Side-chain substitutions in a minibinder for an Alicyclobacillus protein

The target is a cupredoxin-like domain-containing protein from Alicyclobacillus.

Target sequence: MLRTITSILCLTFLSTAFNHPAVKMSAVANSALVQVVITDKQIRPSFIRAVESEPLKLHIENRGKSIHNLVIPAFYIFTQNLRPGESVDVSFSPEKTGLFDYYSDKNSIPEPALKGKLQVVEK

Starting minibinder: SEEERERLKQALSSALERLESYLAENGAEFTDEDLREALEKLLEVFEELEDGGDPSAFIEAFKNFDYAVDQFIENQ

Structure prediction before any mutation:
Amino acid sequence: MLRTITSILCLTFLSTAFNHPAVKMSAVANSALVQVVITDKQIRPSFIRAVESEPLKLHIENRGKSIHNLVIPAFYIFTQNLRPGESVDVSFSPEKTGLFDYYSDKNSIPEPALKGKLQVVEK
Amino acid sequence: SEEERERLKQALSSALERLESYLAENGAEFTDEDLREALEKLLEVFEELEDGGDPSAFIEAFKNFDYAVDQFIENQ
């Protein structure tokens, strides 16, 4: 158990050096970058459109006074909790079309007003 | 699926980076017993996920760890 924790931390340090996105990101000129702002009352935007199999990149910032996160369960997107002022970047290529929920949750219970819809369309 | 597991691995990596950055920036030590137990459980379930385990068990452990991190930070 302790050895496993140490190994993961070592991999994280290597990943930190590799996590700089500059080189690979420049190869995807038409990638959507969406600024997602979470407050204590809403998530903006409340609607995001994406294209199947094309990268969707989200910059998620908590501008509220409470802790919030972003979850897109249909695509297994789960951010860590974001304290006021924290942000995180998420990138994924949706593999299925449709209309899907995203939200901030507390203990797997969506916060009532902190919701939106992700529409994934065919290319 | 492999894509779903990769996304959950990225979530784990991001959460660990957040904790590591906090410890480094604040000179804090990883001594909280509840946080240690939550991390140990998360890593155990992560190994099970890699062996084809249930994603729901991992998500639950991830959220418990995430809560423990926030409690640890708040108590500093």

All structures and outcomes here are computed predictions, untested by experiment.

Binder Ile59, on helix 3, rests against Tyr76 and Phe78 on a target strand. Can Ile59 to Tyr be regarded as beneficial, compared with the incumbent, the best design so far?

Prediction: No, it is highly detrimental, and the starting design stays. The variant cannot be placed reliably on the target. A bulky phenol ring probably fits poorly against these aromatics.

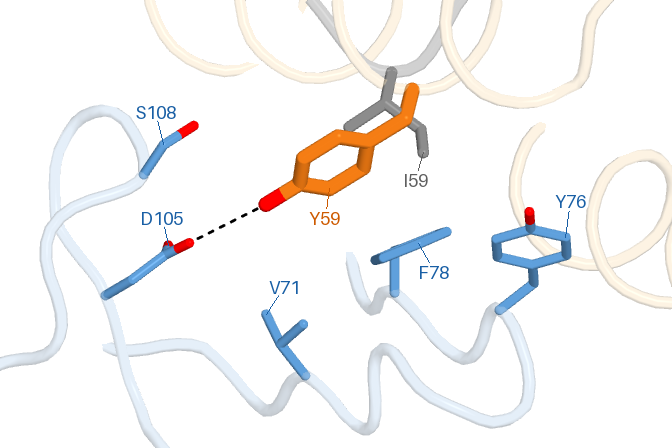
Ile59 to Tyr near target Tyr76 and Phe78, with the old side chain gray, the new one orange and target residues blue. Only one of the repeated predictions is pictured each time, with dashes for its possible hydrogen bonds; some don't hold up in repeat predictions, and the text doesn't count them.

Binder Arg7, on helix 1, hydrogen bonds to the target backbone at Phe75 and Ser93, lies against Ile77 and Phe92, and forms a salt bridge with Glu95. Is Arg7 to Leu worth making?

Prediction: Probably not; binding is expected to fall sharply, and no dependable binding mode emerges. Leucine is nonpolar like arginine's stem, but lacks the charged tip that supplies the hydrogen bonds and salt bridge, which is the likely cost.

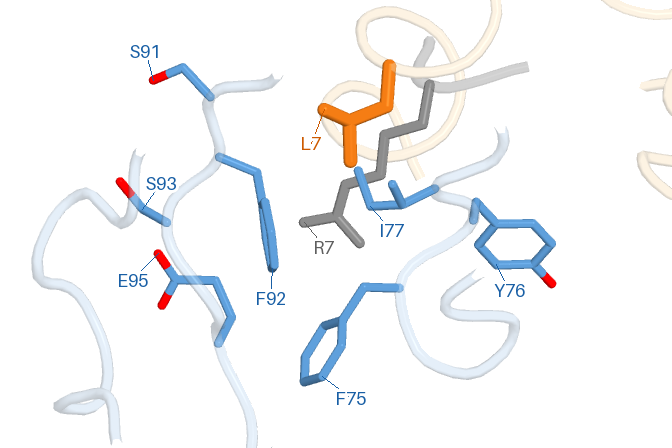
Arg7 to Leu among target Phe75, Ile77, Phe92, Ser93 and Glu95.

Binder Glu3, on helix 1, sits close to the like-charged target Glu95. Does Glu3 to Gln give better affinity than the incumbent has?

Prediction: Yes, better affinity, and this variant becomes the incumbent. Gln3 only brushes Glu95, so the gain probably comes from removing repulsion while keeping a polar side chain of similar size.

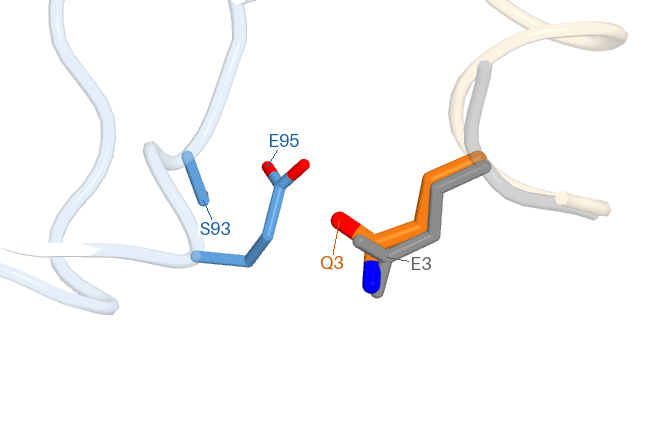
Glu3 to Gln beside target Ser93 and Glu95.

Binder Ile59 still leans on target Tyr76 and Phe78. Is Ile59 to Thr likely to gain or lose affinity?

Prediction: Likely to lose a great deal, with the complex left uncertain. Threonine keeps isoleucine's branching but is smaller and more polar. Together with the tyrosine result, this suggests a site suited to a medium-sized, fully nonpolar side chain.

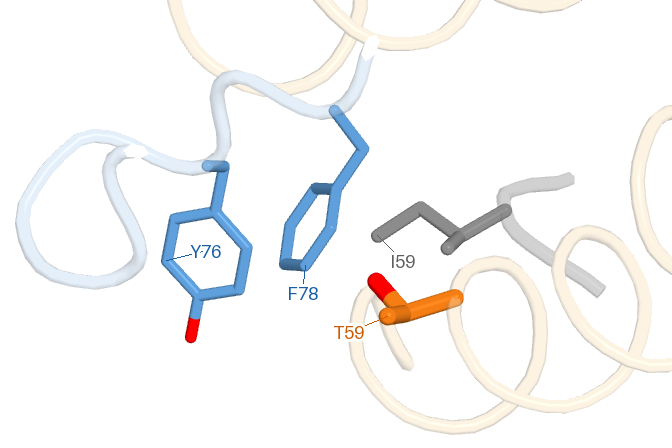
Ile59 to Thr against target Tyr76 and Phe78.

On binder helix 1, Leu8 contacts target Tyr76 and Phe78, Gln10 grazes target Ser91, and Leu12 has no lasting partner on the target. With Leu8 to Val, Gln10 to Glu and Leu12 to Ser, does binding drop?

Prediction: Yes, it drops steeply, and the binder finds no clear position. Valine may fall short of the aromatic patch, and serine may weaken the helix, but these effects cannot be separated.

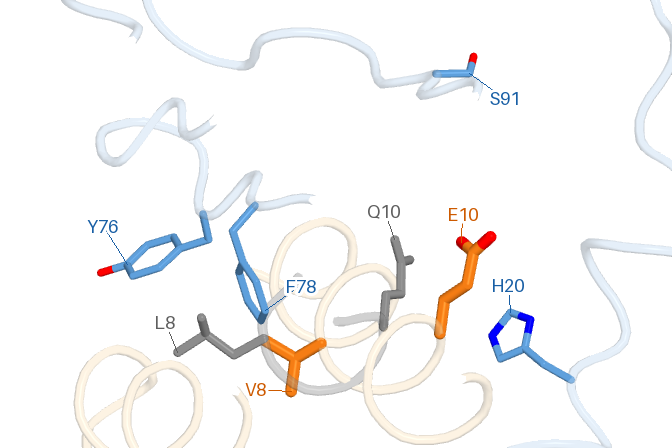
Leu8 to Val and Gln10 to Glu, with target Tyr76, Phe78 and Ser91.

Besides Leu8, binder Ala11 lightly touches target Phe78. On helix 3, Asp70 meets target Ile67 and hydrogen bonds to Asn81. Do Leu8 to Gln, Ala11 to Ser and Asp70 to Asn hurt binding?

Prediction: Yes, they hurt it badly, leaving no trustworthy arrangement of the pair. Polar groups facing the target's aromatic rings could be costly to bury, though losing the charge on Asp70 may also contribute.

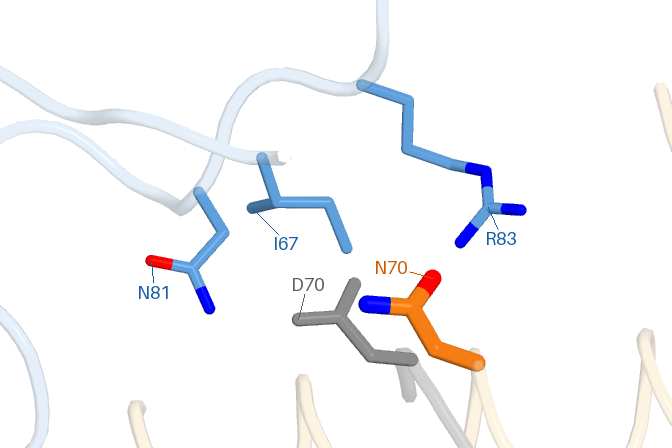
Asp70 to Asn overlaid on the incumbent's pose, near target Ile67, Asn81 and Arg83.

Binder Lys9 skims target His20, Glu17 makes no consistent target contact, and Phe62, on helix 3, lies over target Thr79 and Gln80. Can Lys9 to Phe, Glu17 to Phe and Phe62 to Tyr be considered beneficial?

Prediction: No, they are strongly detrimental, and the docking becomes unreliable. The added hydroxyl at position 62 may crowd the interface, but the new phenylalanines on helix 1 could also be responsible.

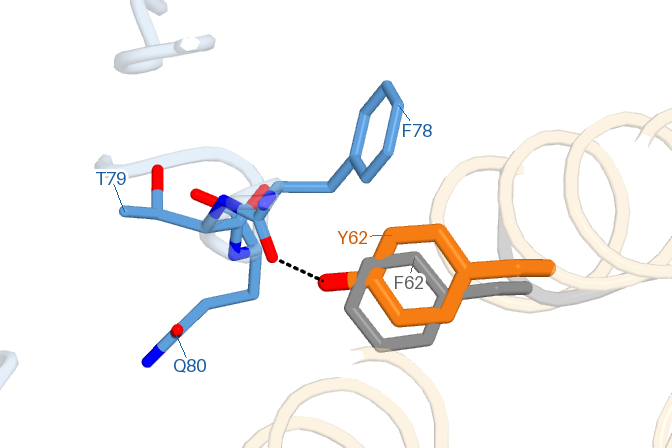
Phe62 to Tyr beside target Phe78, Thr79 and Gln80.

Binder Phe62 covers target Thr79 and Gln80, where the strand runs into a loop. Is Phe62 to His worthwhile?

Prediction: Probably not; binding is expected to fall. His62 makes only glancing contact with target Phe78, Thr79 and Gln80. Binder Ser14 also loses its hydrogen bond to target Gln80, and binder Lys63 its contact with target Phe78. The smaller, more polar ring seems to fill this space less well, loosening its neighbors.

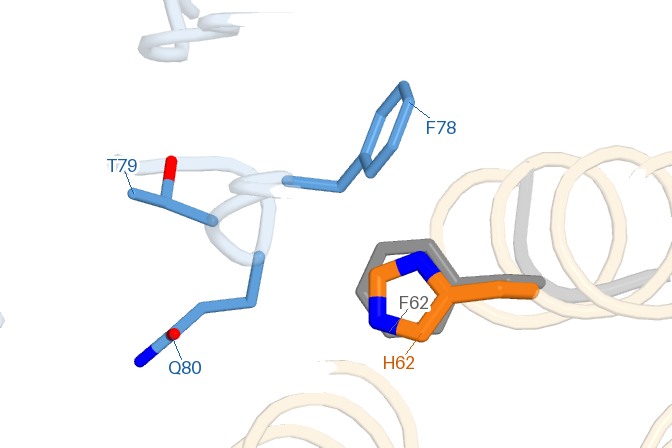
Phe62 to His with target Phe78, Thr79 and Gln80.

Binder Gln3 brushes target Glu95, Arg7 bridges to that same residue and bonds to the nearby backbone, and Gln71 has no regular target contact. Do Gln3 to Glu, Arg7 to Leu and Gln71 to Glu improve on the incumbent's affinity?

Prediction: No, affinity is far poorer, with no settled binding mode. Arg7 to Leu was very damaging alone and could account for this, while Glu3 restores a likely repulsion.

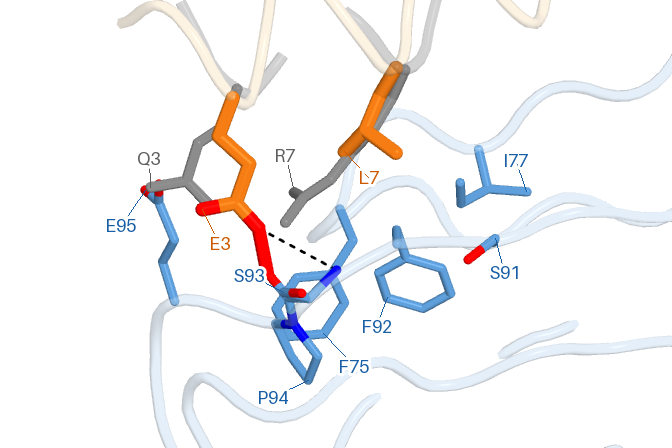
Arg7 to Leu and Gln3 to Glu near target Phe75, Ser93 and Glu95.

Binder Leu16 touches target Leu14, Glu47 on helix 2 has no stable target partner, and Phe62 sits on target Thr79 and Gln80. Is a variant with Leu16 to Phe, Glu47 to Arg and Phe62 to Tyr likely to gain or lose affinity?

Prediction: Likely to lose heavily, and its placement is doubtful. Tyr62 now appears in two poor combinations, which casts suspicion on its hydroxyl without isolating it.

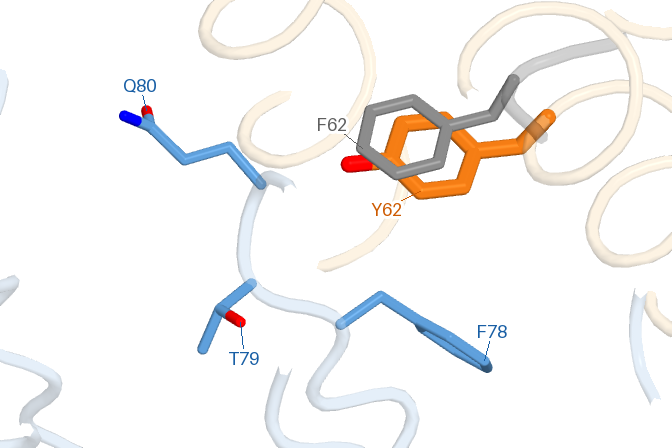
Phe62 to Tyr alongside target Phe78, Thr79 and Gln80.

Along binder helix 3, Phe62 meets target Thr79 and Gln80, Asp66 lies against target Gln80 and Asn81 and bonds to the latter's backbone, and Asp70 also bonds to Asn81. With Phe62 to Leu, Asp66 to Glu and Asp70 to Gln, does binding drop?

Prediction: Yes, it drops a long way, and no convincing complex forms. Removing the ring while lengthening both polar side chains plausibly spoils the fit along this stretch.

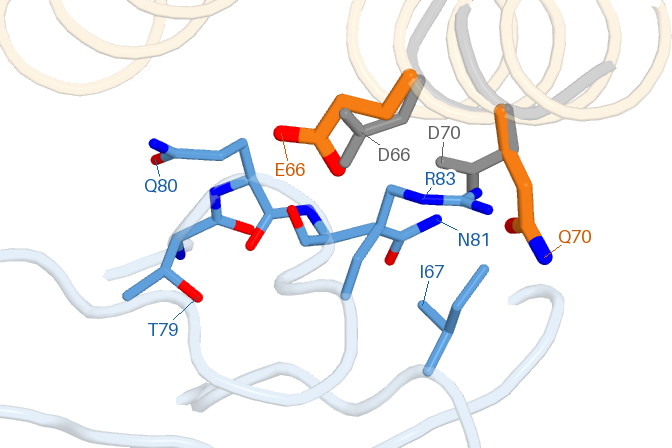
Asp66 to Glu and Asp70 to Gln overlaid on the incumbent's pose, with target Gln80, Asn81 and Arg83.

Binder Ala11 sits just within reach of target Phe78, while Ser14 and Asp70 hydrogen bond to target Gln80 and Asn81 respectively. Do Ala11 to Leu, Ser14 to Gly and Asp70 to Glu hurt binding?

Prediction: Yes, severely, and the binder's position is unresolved. Leucine may be too large for the gap and glutamate too long for the bond to Asn81, but neither is tested alone.

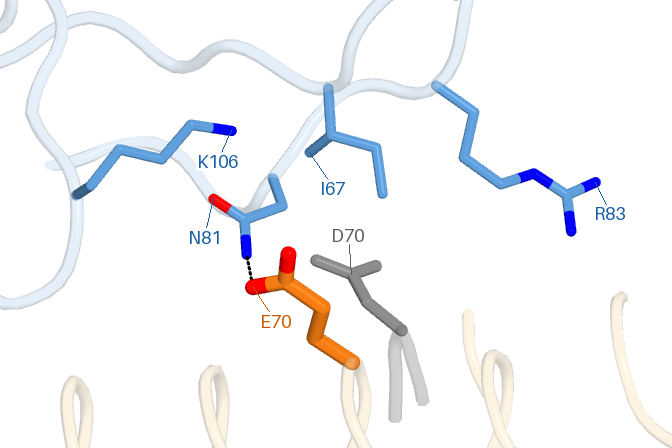
Asp70 to Glu near target Ile67, Asn81 and Arg83.

Binder Arg7 pairs with target Glu95, Ala15 grazes target Gln80, and Leu43, on helix 2, rests on target Cys10. Can Arg7 to Glu, Ala15 to Thr and Leu43 to Gln be counted as beneficial?

Prediction: No, they are very detrimental, with no reliable docking. The charge reversal is the leading suspect, since it would put an acid beside Glu95 and remove arginine's hydrogen bond donors. The other substitutions may add to the loss.

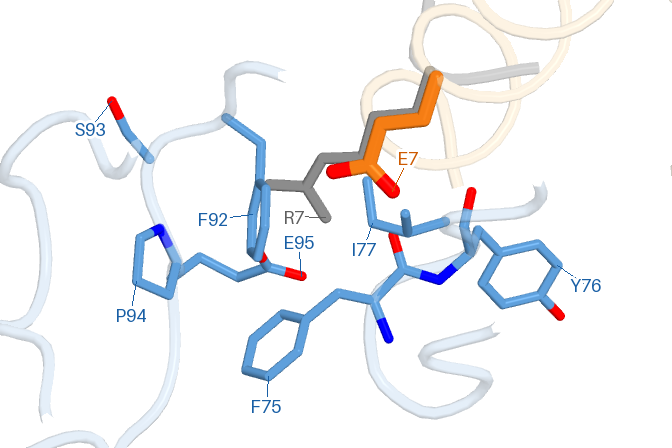
Arg7 to Glu overlaid on the incumbent's pose, among target Phe75, Ser93 and Glu95.

Binder Asp70 touches Ile67 and hydrogen bonds to Asn81, both in target loops. Is Asp70 to Asn worth making by itself?

Prediction: Probably not; weaker binding is expected. Asn70 keeps the Ile67 contact but loses the hydrogen bond, although binder Asp66 gains one to target Asn81. With size nearly unchanged, the likely explanation is that a charged carboxylate is a stronger acceptor than an amide.

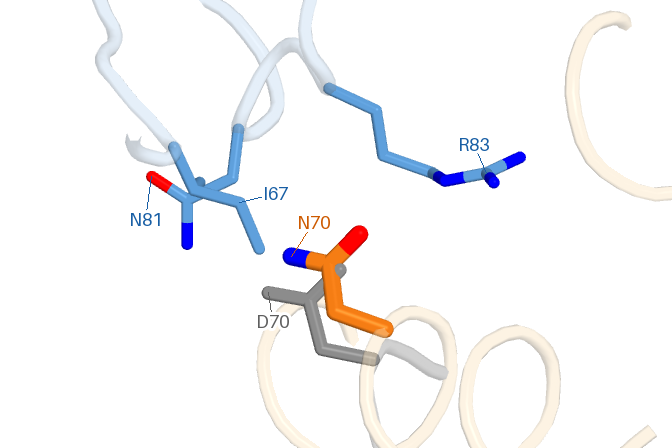
Asp70 to Asn with target Ile67, Asn81 and Arg83.

Binder Leu8 lies against target Tyr76 and Phe78, Gln10 just reaches target Ser91, and Glu47 has no persistent target contact. Do Leu8 to Ile, Gln10 to Asn and Glu47 to Asp give better affinity than the incumbent's?

Prediction: No, much poorer affinity, and the complex is ill defined. The contacts do not explain so large a loss from such conservative changes. Shape at position 8 may matter, and all three new residues favor helices less than the old ones.

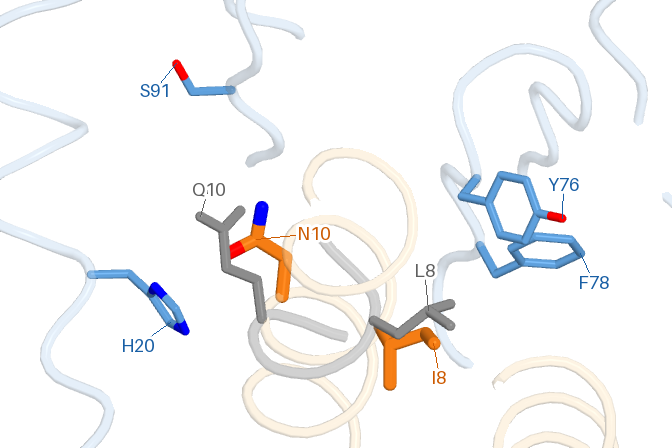
Leu8 to Ile and Gln10 to Asn overlaid on the incumbent's pose, with target Tyr76, Phe78 and Ser91.

Binder Asp66 contacts target Gln80 and Asn81, with a hydrogen bond to the Asn81 backbone. Is Asp66 to Ser likely to gain or lose affinity?

Prediction: Likely neither; affinity probably holds, and the incumbent stays. Ser66 loses the bond and only skims both residues. Those contacts may do little more than repay the cost of stripping water from a charged group.

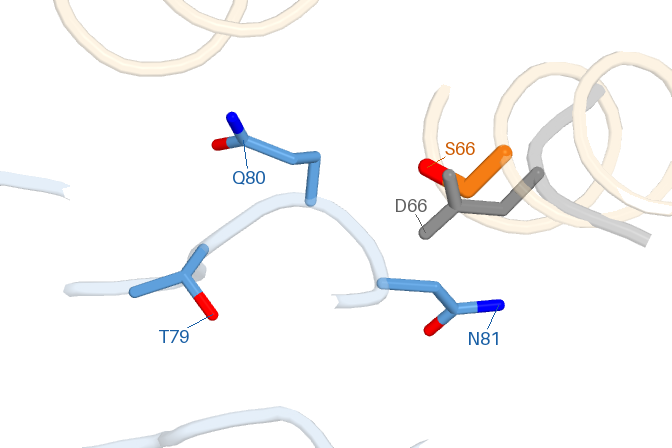
Asp66 to Ser beside target Thr79, Gln80 and Asn81.

Binder Gln10 makes faint contact with target Ser91. With Gln10 to Ser, does binding drop?

Prediction: No, it holds about steady, and the incumbent keeps its place. Ser10 has no lasting target contact and the binder shifts position, suggesting that the glutamine contributes little in this design.

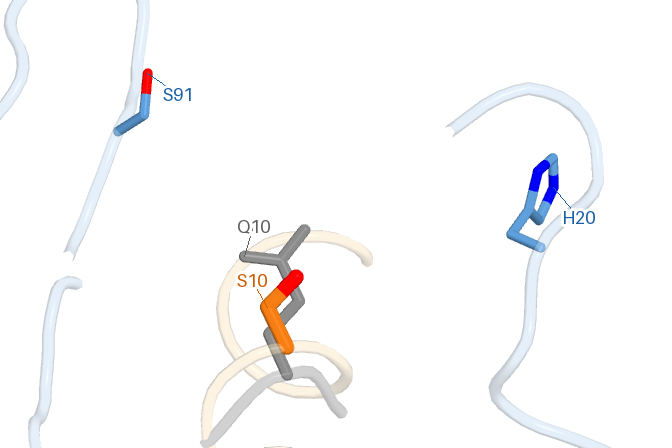
Gln10 to Ser near target His20 and Ser91.

Binder Glu4 rests on target Tyr76 close to the like-charged Glu95, Ser14 hydrogen bonds to target Gln80, and Ile73, on helix 3, leans on target Arg83. Do Glu4 to Ile, Ser14 to Gly and Ile73 to Glu hurt binding?

Prediction: No, they help, and this variant becomes the incumbent. Ile4 keeps the Tyr76 contact without the repulsion, Gly14 only brushes Gln80, and Glu73 adds a salt bridge to Arg83. As the binder shifts, its Ala11 settles onto target Phe78 and its Glu25 also pairs with target Arg83. Binder Arg18 loses its bonds to target Asn81 and Glu86, and binder Asp70 leaves target Ile67. Better charge matching plausibly outweighs these losses, though no single substitution can take the credit.

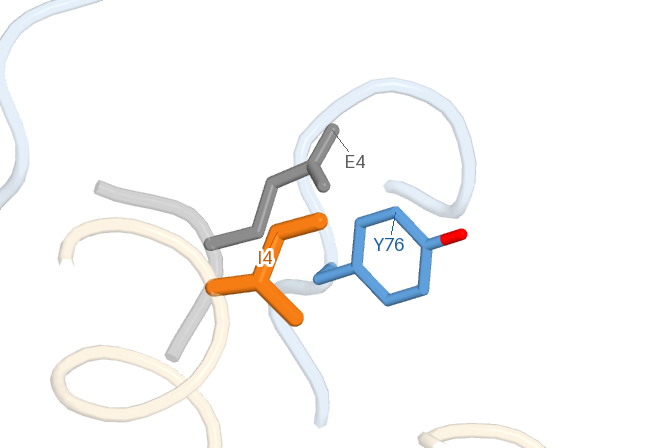
Glu4 to Ile against target Tyr76.

The best design overall carries Glu3 to Gln, Glu4 to Ile, Ser14 to Gly and Ile73 to Glu. It is predicted to bind far better than the starting design, with a confidently modelled interface.

Final minibinder: SEQIRERLKQALSGALERLESYLAENGAEFTDEDLREALEKLLEVFEELEDGGDPSAFIEAFKNFDYAVDQFEENQ

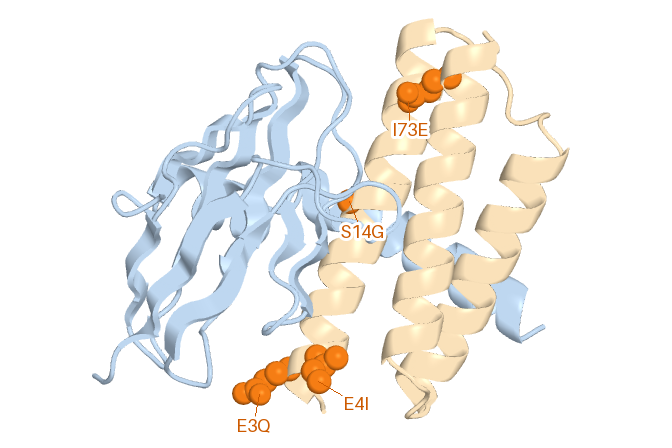
The final complex, with the target pale blue, the binder pale orange and side chains that differ from the start as orange spheres.

The predictions favor nonpolar cover for the target's Tyr76 and Phe78, supplied by binder Ile4, Leu8, Ala11, Pro55, Ile59 and Phe62, with Lys63 lying along Phe78 and pairing with target Asp105. The fit appears particular: isoleucine is preferred to tyrosine or threonine at 59, and phenylalanine to histidine at 62. Leu8 seems worth keeping, although it was only changed in combinations.

Around that patch, the predictions favor complementary charge. Near target Glu95, that means arginine at binder position 7, which also bonds to the target backbone, and uncharged residues at 3 and probably 4. At the other end, it means aspartate at 70 for target Asn81, and probably acids at 25 and 73 for target Arg83. Positions 10 and 66 each tolerate serine. The changes to avoid, on these predictions, are replacing Arg7, placing acids beside target Glu95, neutralizing Asp70, and putting polar or poorly sized side chains against the aromatic patch.